# Fitting a nanobody to a Holliday junction resolvase

Our target is a Holliday junction resolvase from the TACK group of archaea, a type of enzyme that cuts four-way DNA junctions. The site combines helix, strand and loop surfaces, with charged side chains beside hydrophobic ones.

Here is the target sequence, possibly one domain of the protein: MNRQYARGRAYEYKALIKLREEGWLAQRSAASHSPIDIFAGKGAQTVLIQIKSGKARVKEADRQVLREWAQAFNAKAEIWHFQKRKAISVELVFP

And here is the starting nanobody: DVQLVESGGGLVQPGGSLRLSCAASESVFSVYHMAWYRQGPGEQRELVAVIFSGGSTDYADSVKGRFTISRDNAKNMVYLLMSNLRPEDTAVYYCNRLSPGPWGQGTQVTVSS

Backbone model:
Amino acid sequence: MNRQYARGRAYEYKALIKLREEGWLAQRSAASHSPIDIFAGKGAQTVLIQIKSGKARVKEADRQVLREWAQAFNAKAEIWHFQKRKAISVELVFP
Amino acid sequence: DVQLVESGGGLVQPGGSLRLSCAASESVFSVYHMAWYRQGPGEQRELVAVIFSGGSTDYADSVKGRFTISRDNAKNMVYLLMSNLRPEDTAVYYCNRLSPGPWGQGTQVTVSS
Repeated sequence: MNRQYARGRAYEYKALIKLREEGWLAQRSAASHSPIDIFAGKGAQTVLIQIKSGKARVKEADRQVLREWAQAFNAKAEIWHFQKRKAISVELVFP
Repeated sequence: DVQLVESGGGLVQPGGSLRLSCAASESVFSVYHMAWYRQGPGEQRELVAVIFSGGSTDYADSVKGRFTISRDNAKNMVYLLMSNLRPEDTAVYYCNRLSPGPWGQGTQVTVSS
């Protein structure tokens, strides 16, 4: 298995655990090339999450795609940033 | 926007403890993930502790086991209990939402013998 895929998968699982601890029903997207890594719901709320690892920057075009998906789902869009030895950082993209 | 007022900083000896407080003005405070950040001399601001809206926490490795973040949703307060302080913990400490809005003035923590 490619190490980059395995590392990204591990961060997705960490995010799922955190969301479930917070009371969300959450699941990974199964589709390759999807802009959404995790879909989560809690009551009447929906959040769409993209996972980023390391110091990789998110392009504005990618943020625009996340906004379009969030609008279509009547949801929030967030980017969760994972870096070694650092606390989880969350960027609100939409609303 | 949420307005934030940090307090509780001071001068402390290595090994000492401080409890920082953050008063937030937002009427729906309980829905936000909250965090403490710090900025040391000549450094960029860094995230040190997170408390999610449901109460779960996460920490930077540099403070794990020494710092404890907590919240009181009824009072719109966030706290940072800092123990076993080291000179490298010297910084201005800021609270904010995890996806931060405007910054407050922060509270200075100085760890020196």

We number each chain sequentially, without an antibody numbering scheme. Every structure and binding outcome here is a computed prediction, not a measurement.

At the outset, the binder's CDR2 loop meets target K18 and E22 in a helix, W80 in a strand, and loop residues A87 and I88. CDR3 lies along target V90 to L92, while the framework reaches R85, A87 and S89. All substitutions are in the binder.

## 1. F52D

Binder F52, in CDR2, rests against target K18, E22 and W80. With F52D, predicted binding goes down sharply, and no reliable pose emerges. Aspartate probably fails to replace the ring's nonpolar surface, and it brings negative charge near E22.

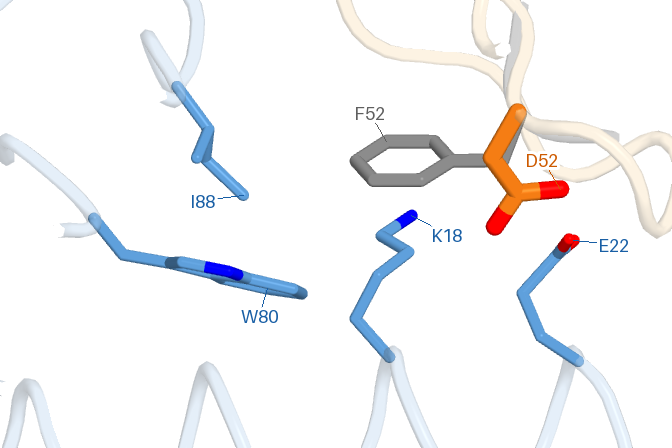
F52D overlaid on the earlier pose near target K18, E22, W80 and I88, with the old side chain gray, the new one orange and target residues blue. In every panel, a dashed line is a polar contact in that particular model; the description keeps to bonds found in a majority of the models.

## 2. H33F/S56A

Binder H33, in CDR1, grazes target E22, while S56 in CDR2 hydrogen-bonds to it through backbone and side chain. Swap in H33F/S56A and we get a much weaker predicted binder, with an uncertain placement. Losing the serine hydroxyl could matter, but so could the phenylalanine.

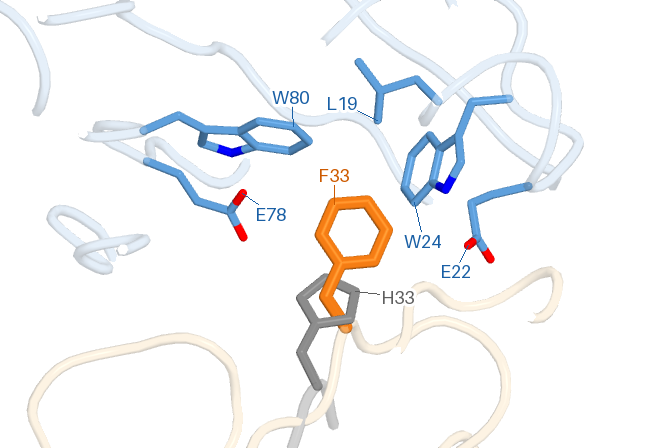
H33F beside target L19, E22, W24, E78 and W80.

## 3. H33A/S99E

Here H33 gives up the ring that brushes target E22. Binder S99, in CDR3, touches target E91 and L92 and hydrogen-bonds to the L92 backbone. H33A/S99E is predicted to be highly unfavorable for binding, and its contacts are unclear. Repulsion from E91 is plausible, though we cannot separate the two substitutions.

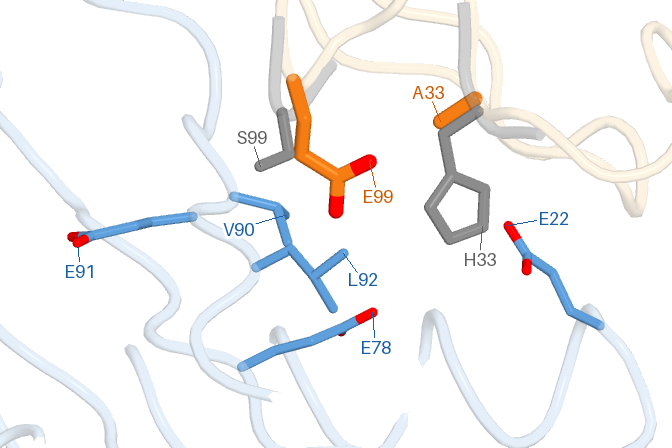
S99E and H33A with target E22, E78, V90, E91 and L92.

## 4. F52E

We return to the ring lying against target K18, E22 and W80. Compared with the best design so far, F52E produces far looser predicted binding and no dependable pose. Glutamate reaches farther than aspartate, yet both fare badly, suggesting that this spot prefers a hydrophobic group to an acid.

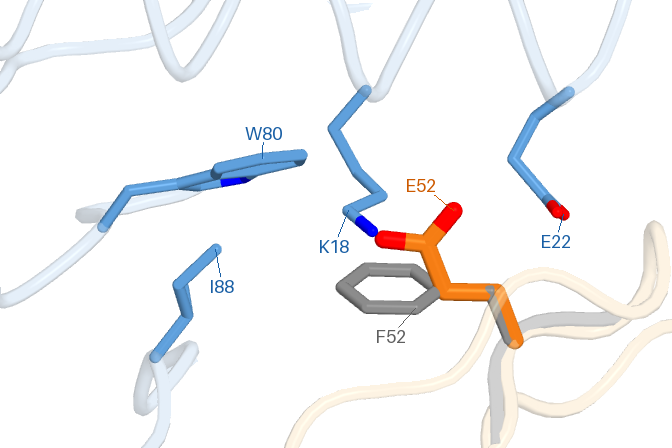
F52E overlaid on the earlier pose, near target K18, E22, W80 and I88.

## 5. S56H/S99M

These binder serines hydrogen-bond to target E22 and the L92 backbone, respectively. Predicted binding after S56H/S99M is much weaker, and the complex is poorly defined. Both positions trade a small hydroxyl-bearing side chain for bulk, and either could be responsible.

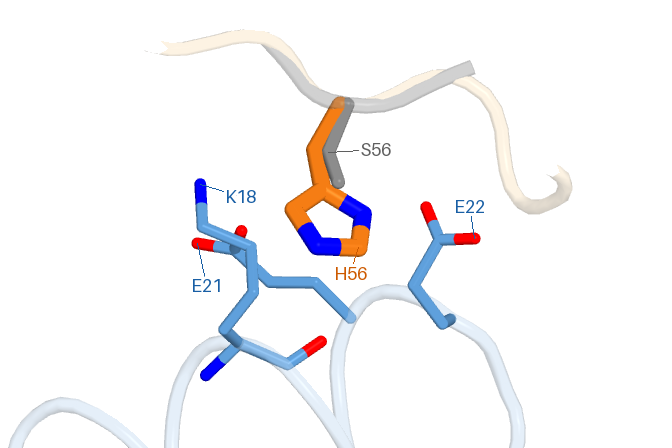
S56H overlaid on the earlier pose, near target K18, E21 and E22.

## 6. S53L

Binder S53, in CDR2, hydrogen-bonds to target E22 through its backbone and hydroxyl. For S53L, predicted binding falls steeply, leaving no trustworthy pose. Leucine may be too bulky and nonpolar for a turn that wraps around a carboxylate.

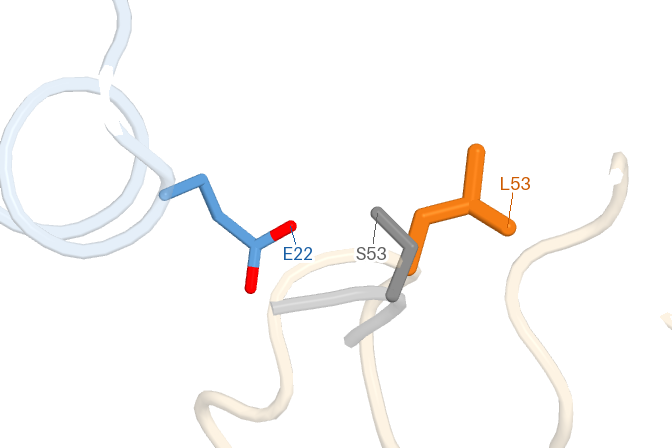
S53L beside target E22.

## 7. S56D/S99T

Again we replace the serines that bond to target E22 and L92. Put in S56D/S99T and the binder is expected to end up far weaker, with its position unresolved. Threonine keeps a hydroxyl, whereas aspartate sets an acid against E22. That makes S56D the likelier cause, although it is not tested alone.

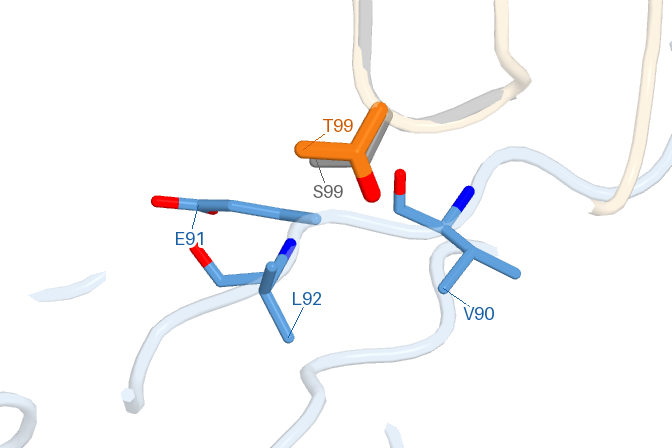
S99T overlaid on the earlier pose, near target V90, E91 and L92.

## 8. G54K/D58Q

In CDR2, the G54 backbone bonds to target E22, while D58 contacts target A87 and I88 and bonds to the I88 backbone. G54K/D58Q is strongly unfavorable for predicted binding and gives no convincing arrangement. Lysine might strain a turn that suits glycine, or glutamine might overshoot I88.

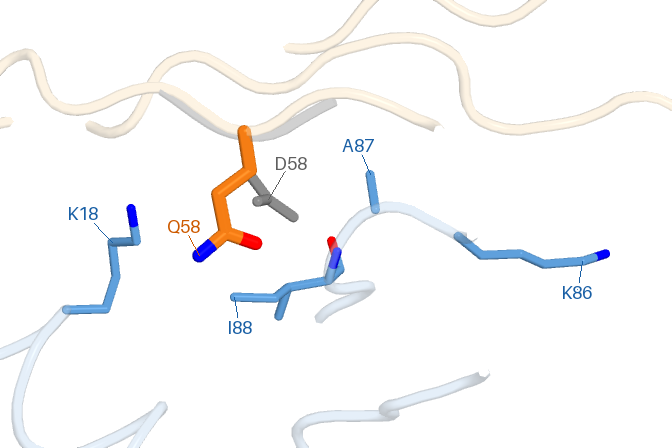
D58Q with target K18, K86, A87 and I88.

## 9. S53T/Y59R

Binder S53 has its hydrogen bonds to target E22, and Y59, also in CDR2, just skims target K86 and A87. Against the best design so far, S53T/Y59R produces tighter predicted binding, and we carry both forward.

T53 keeps the backbone bond to E22 but loses the side-chain bond, and R59 only brushes A87. These contacts do not explain the gain, and neither substitution can take the credit alone.

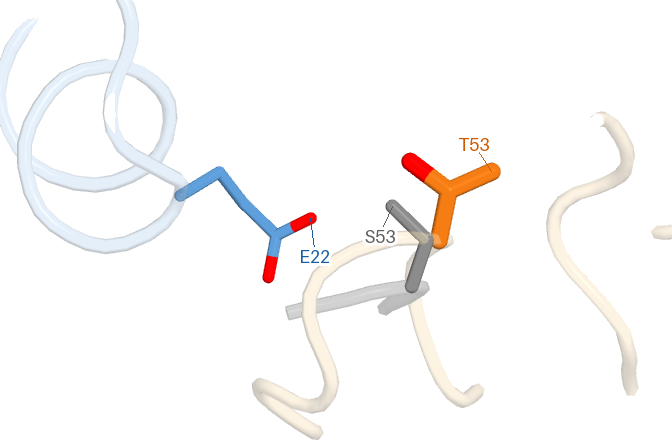
S53T beside target E22.

## 10. S56T

Binder S56 sits against target E22, hydrogen-bonding through backbone and side chain. Predicted binding after S56T is stronger, so the best design so far now carries S53T/S56T/Y59R.

T56 retains the bonds to E22, adds a hydrogen bond to target K18 and contacts E21. Threonine keeps a hydroxyl, which can both donate and accept hydrogen bonds, and its extra methyl probably improves the fit against the helix.

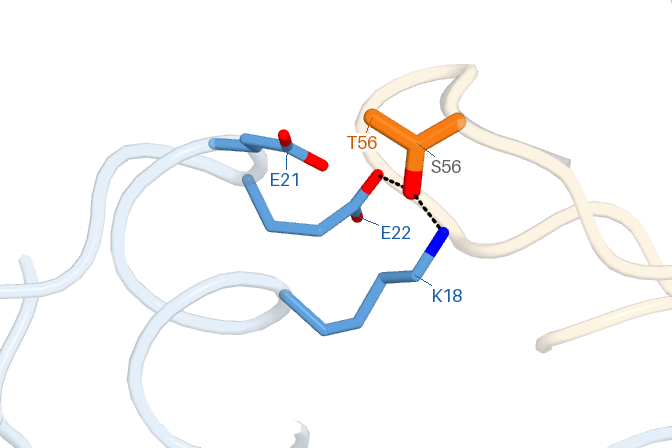
S56T with target K18, E21 and E22.

## 11. V50I/D58N

Binder V50, in CDR2, lies at the fringe of target A87 and I88, where D58 makes closer contact and bonds to the I88 backbone. With V50I/D58N, computed binding drops heavily and the pose becomes unreliable. Both changes are chemically modest, so this patch may be sensitive to added size or lost charge.

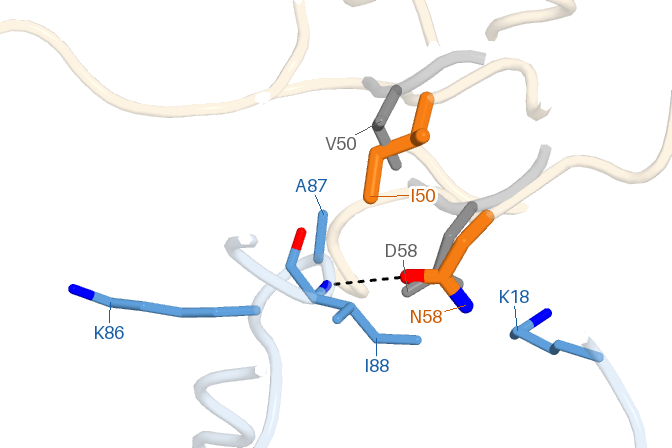
D58N and V50I with target K18, K86, A87 and I88.

## 12. G55N/S99I

The backbone of binder G55, in CDR2, bonds to target E22, and S99 touches target L92 and bonds to its backbone. Bring in G55N/S99I and we have a weaker predicted binder. N55 preserves the bond to E22, while I99 still touches L92 but loses the hydrogen bond. That loss could explain the decline, though N55 may contribute.

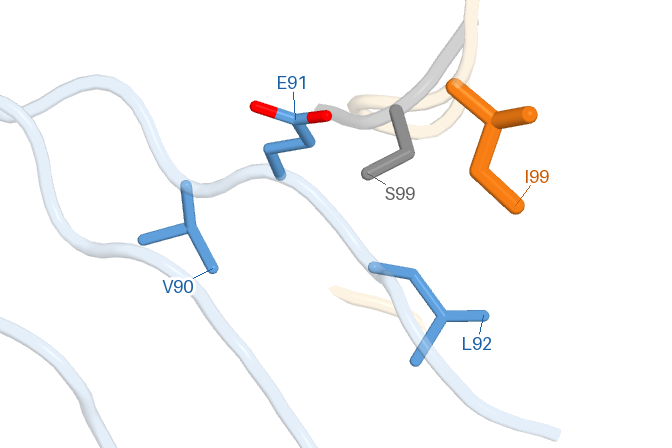
S99I with target V90, E91 and L92.

## 13. G55I/L98T

Binder G55 bonds to target E22 through its backbone, and L98 in CDR3 leans on target V90. G55I/L98T is predicted to be very unfavorable for binding.

I55 keeps its backbone bond, and T98 touches V90 and even gains a bond to its backbone. Elsewhere, however, binder F52 and T56 lose their hold on target K18, and D58 loses contact with A87. Either substitution may shift CDR2, apparently costing more than the new bond returns.

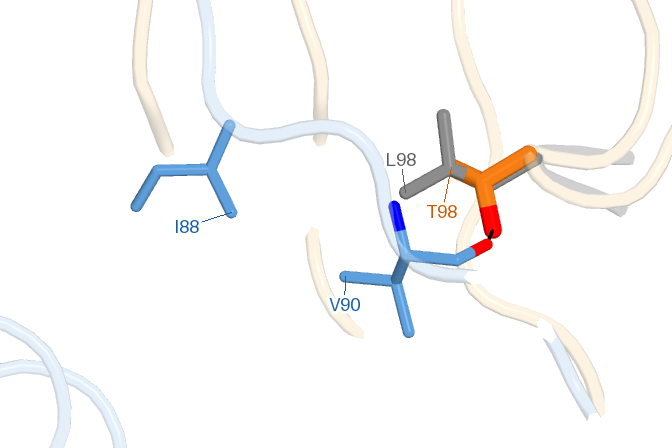
L98T with target I88 and V90.

## 14. D58N

Now we change only D58, which contacts target A87 and bonds to the I88 backbone. Relative to the best design so far, D58N produces much looser predicted binding, without a credible pose. Asparagine is nearly the same size, so the carboxylate itself probably matters, as a hydrogen-bond acceptor or as a charge near target lysines. This substitution could also account for candidate 11 without V50I.

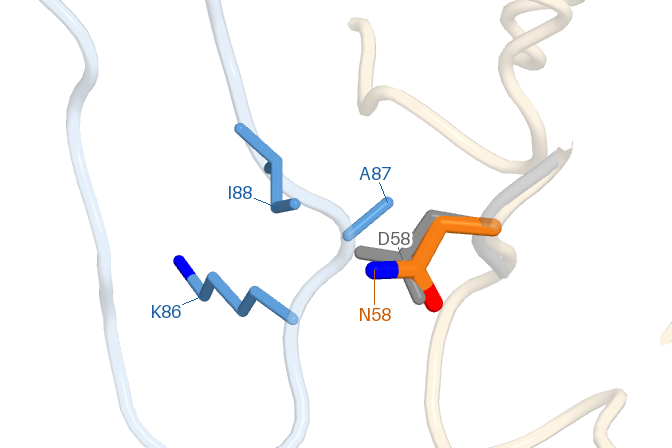
D58N overlaid on the earlier pose, near target K86, A87 and I88.

## 15. V50W

Binder V50 makes only glancing contact with target A87 and I88. Predicted binding after V50W is far weaker, and the docking is uncertain. Light contact need not mean spare room: tryptophan may crowd the target or neighboring binder residues.

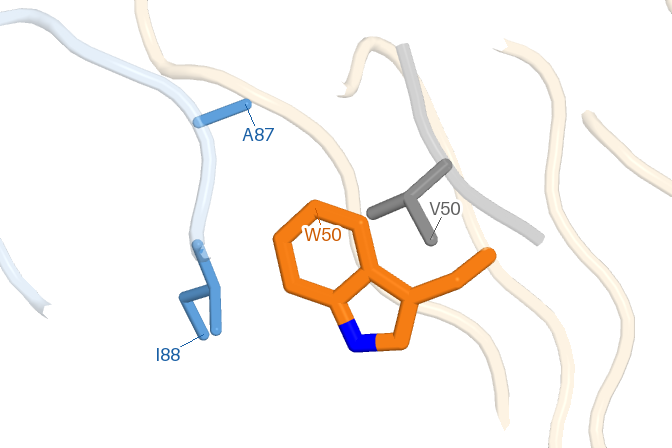
V50W with target A87 and I88.

## 16. T53K/S99N

Binder T53 bonds to target E22 through its backbone, and S99 bonds to the backbone of target L92. For T53K/S99N, predicted binding goes down a long way, with no settled pose. Lysine could complement E22 in charge but may be too long for this turn, and asparagine may also disturb the L92 contact.

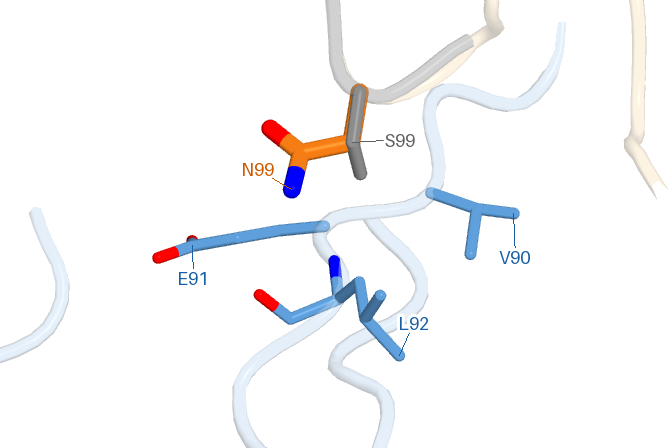
S99N overlaid on the earlier pose, near target V90, E91 and L92.

## 17. H33S/D58T

In the best design so far, H33 rests on target V90, while D58 engages target A87 and I88. Swap in H33S/D58T and the modelled binder ends up much weaker, with no clear placement. Removing the carboxylate again is a plausible cause, though losing the histidine ring may add to it.

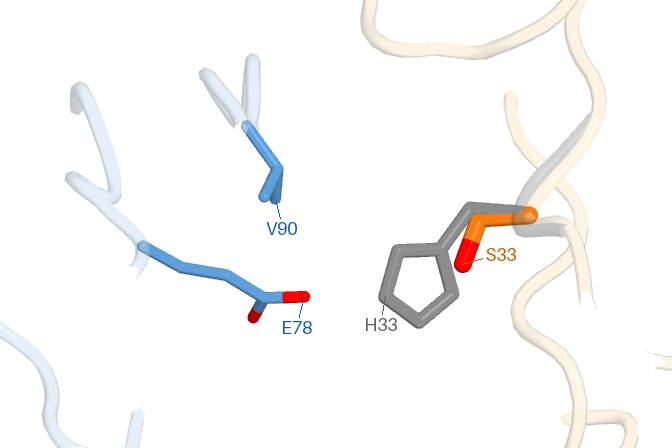
H33S overlaid on the earlier pose, near target E78 and V90.

## 18. F52Y/T53S

Binder F52 now nestles among target K18, E22, W80, I88 and V90, and the T53 backbone bonds to E22. F52Y/T53S is markedly unfavorable for predicted binding, and its pose is doubtful. Serine is compatible with the starting pose, so suspicion falls on burying the tyrosine hydroxyl, though the reversal may cost something too.

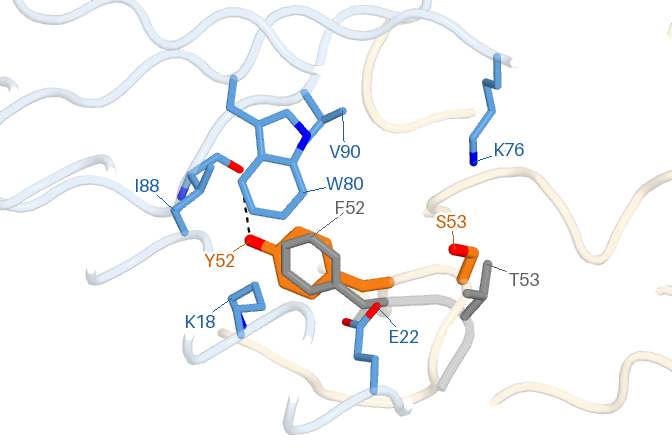
F52Y and T53S with target K18, E22, K76, W80, I88 and V90.

## 19. T53Y

Binder T53 contributes its backbone bond to target E22. Compared with the best design so far, T53Y produces far looser predicted binding. Y53 reaches target W24, but the bond to E22 disappears, as does the bond from binder T56 to target K18. The ring seems to displace the turn, consistent with leucine and lysine also being too large here.

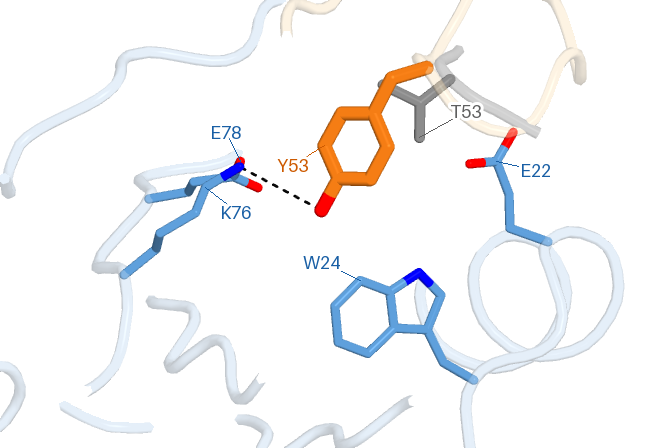
T53Y with target E22, W24, K76 and E78.

## What this target wants

The best design overall is candidate 10, carrying S53T/S56T/Y59R. Its predicted binding is far better than the starting design's, with moderate confidence in the interface.

Here is its sequence: DVQLVESGGGLVQPGGSLRLSCAASESVFSVYHMAWYRQGPGEQRELVAVIFTGGTTDRADSVKGRFTISRDNAKNMVYLLMSNLRPEDTAVYYCNRLSPGPWGQGTQVTVSS

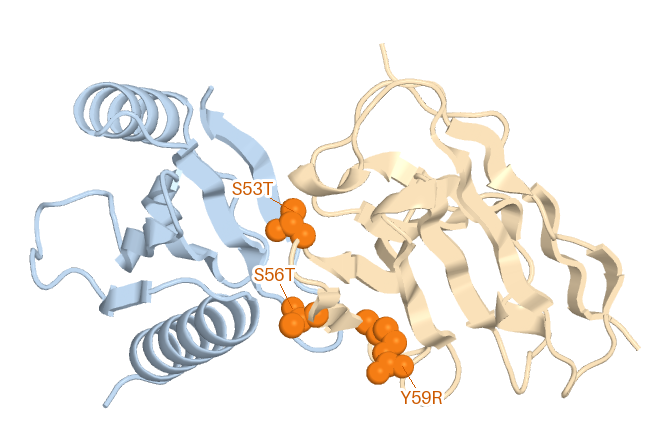
The final complex, with the target pale blue, the binder pale orange and side chains that differ from the start as orange spheres.

The predictions favor a compact CDR2 turn, with the backbone of binder residues 53 to 56 hydrogen-bonding to target E22. They favor a small residue at 53, the existing glycines at 54 and 55, and threonine at 56 to engage K18 as well. T53 and R59 are supported only as a pair.

Beside the turn, they favor phenylalanine at binder 52 against target W80, I88 and V90, and aspartate at 58 facing the I88 backbone. Binder H33 and L98 cover V90, and S99 supplies a hydroxyl to L92, although none of these is changed alone. Binder L47, T57 and D61 add contacts that remain untested.

The predictions disfavor acids at binder 52, bulky side chains at 50 or 53, and loss of the carboxylate at 58. Above all, they favor keeping the hold on target K18 and E22 over trading it for a new contact elsewhere.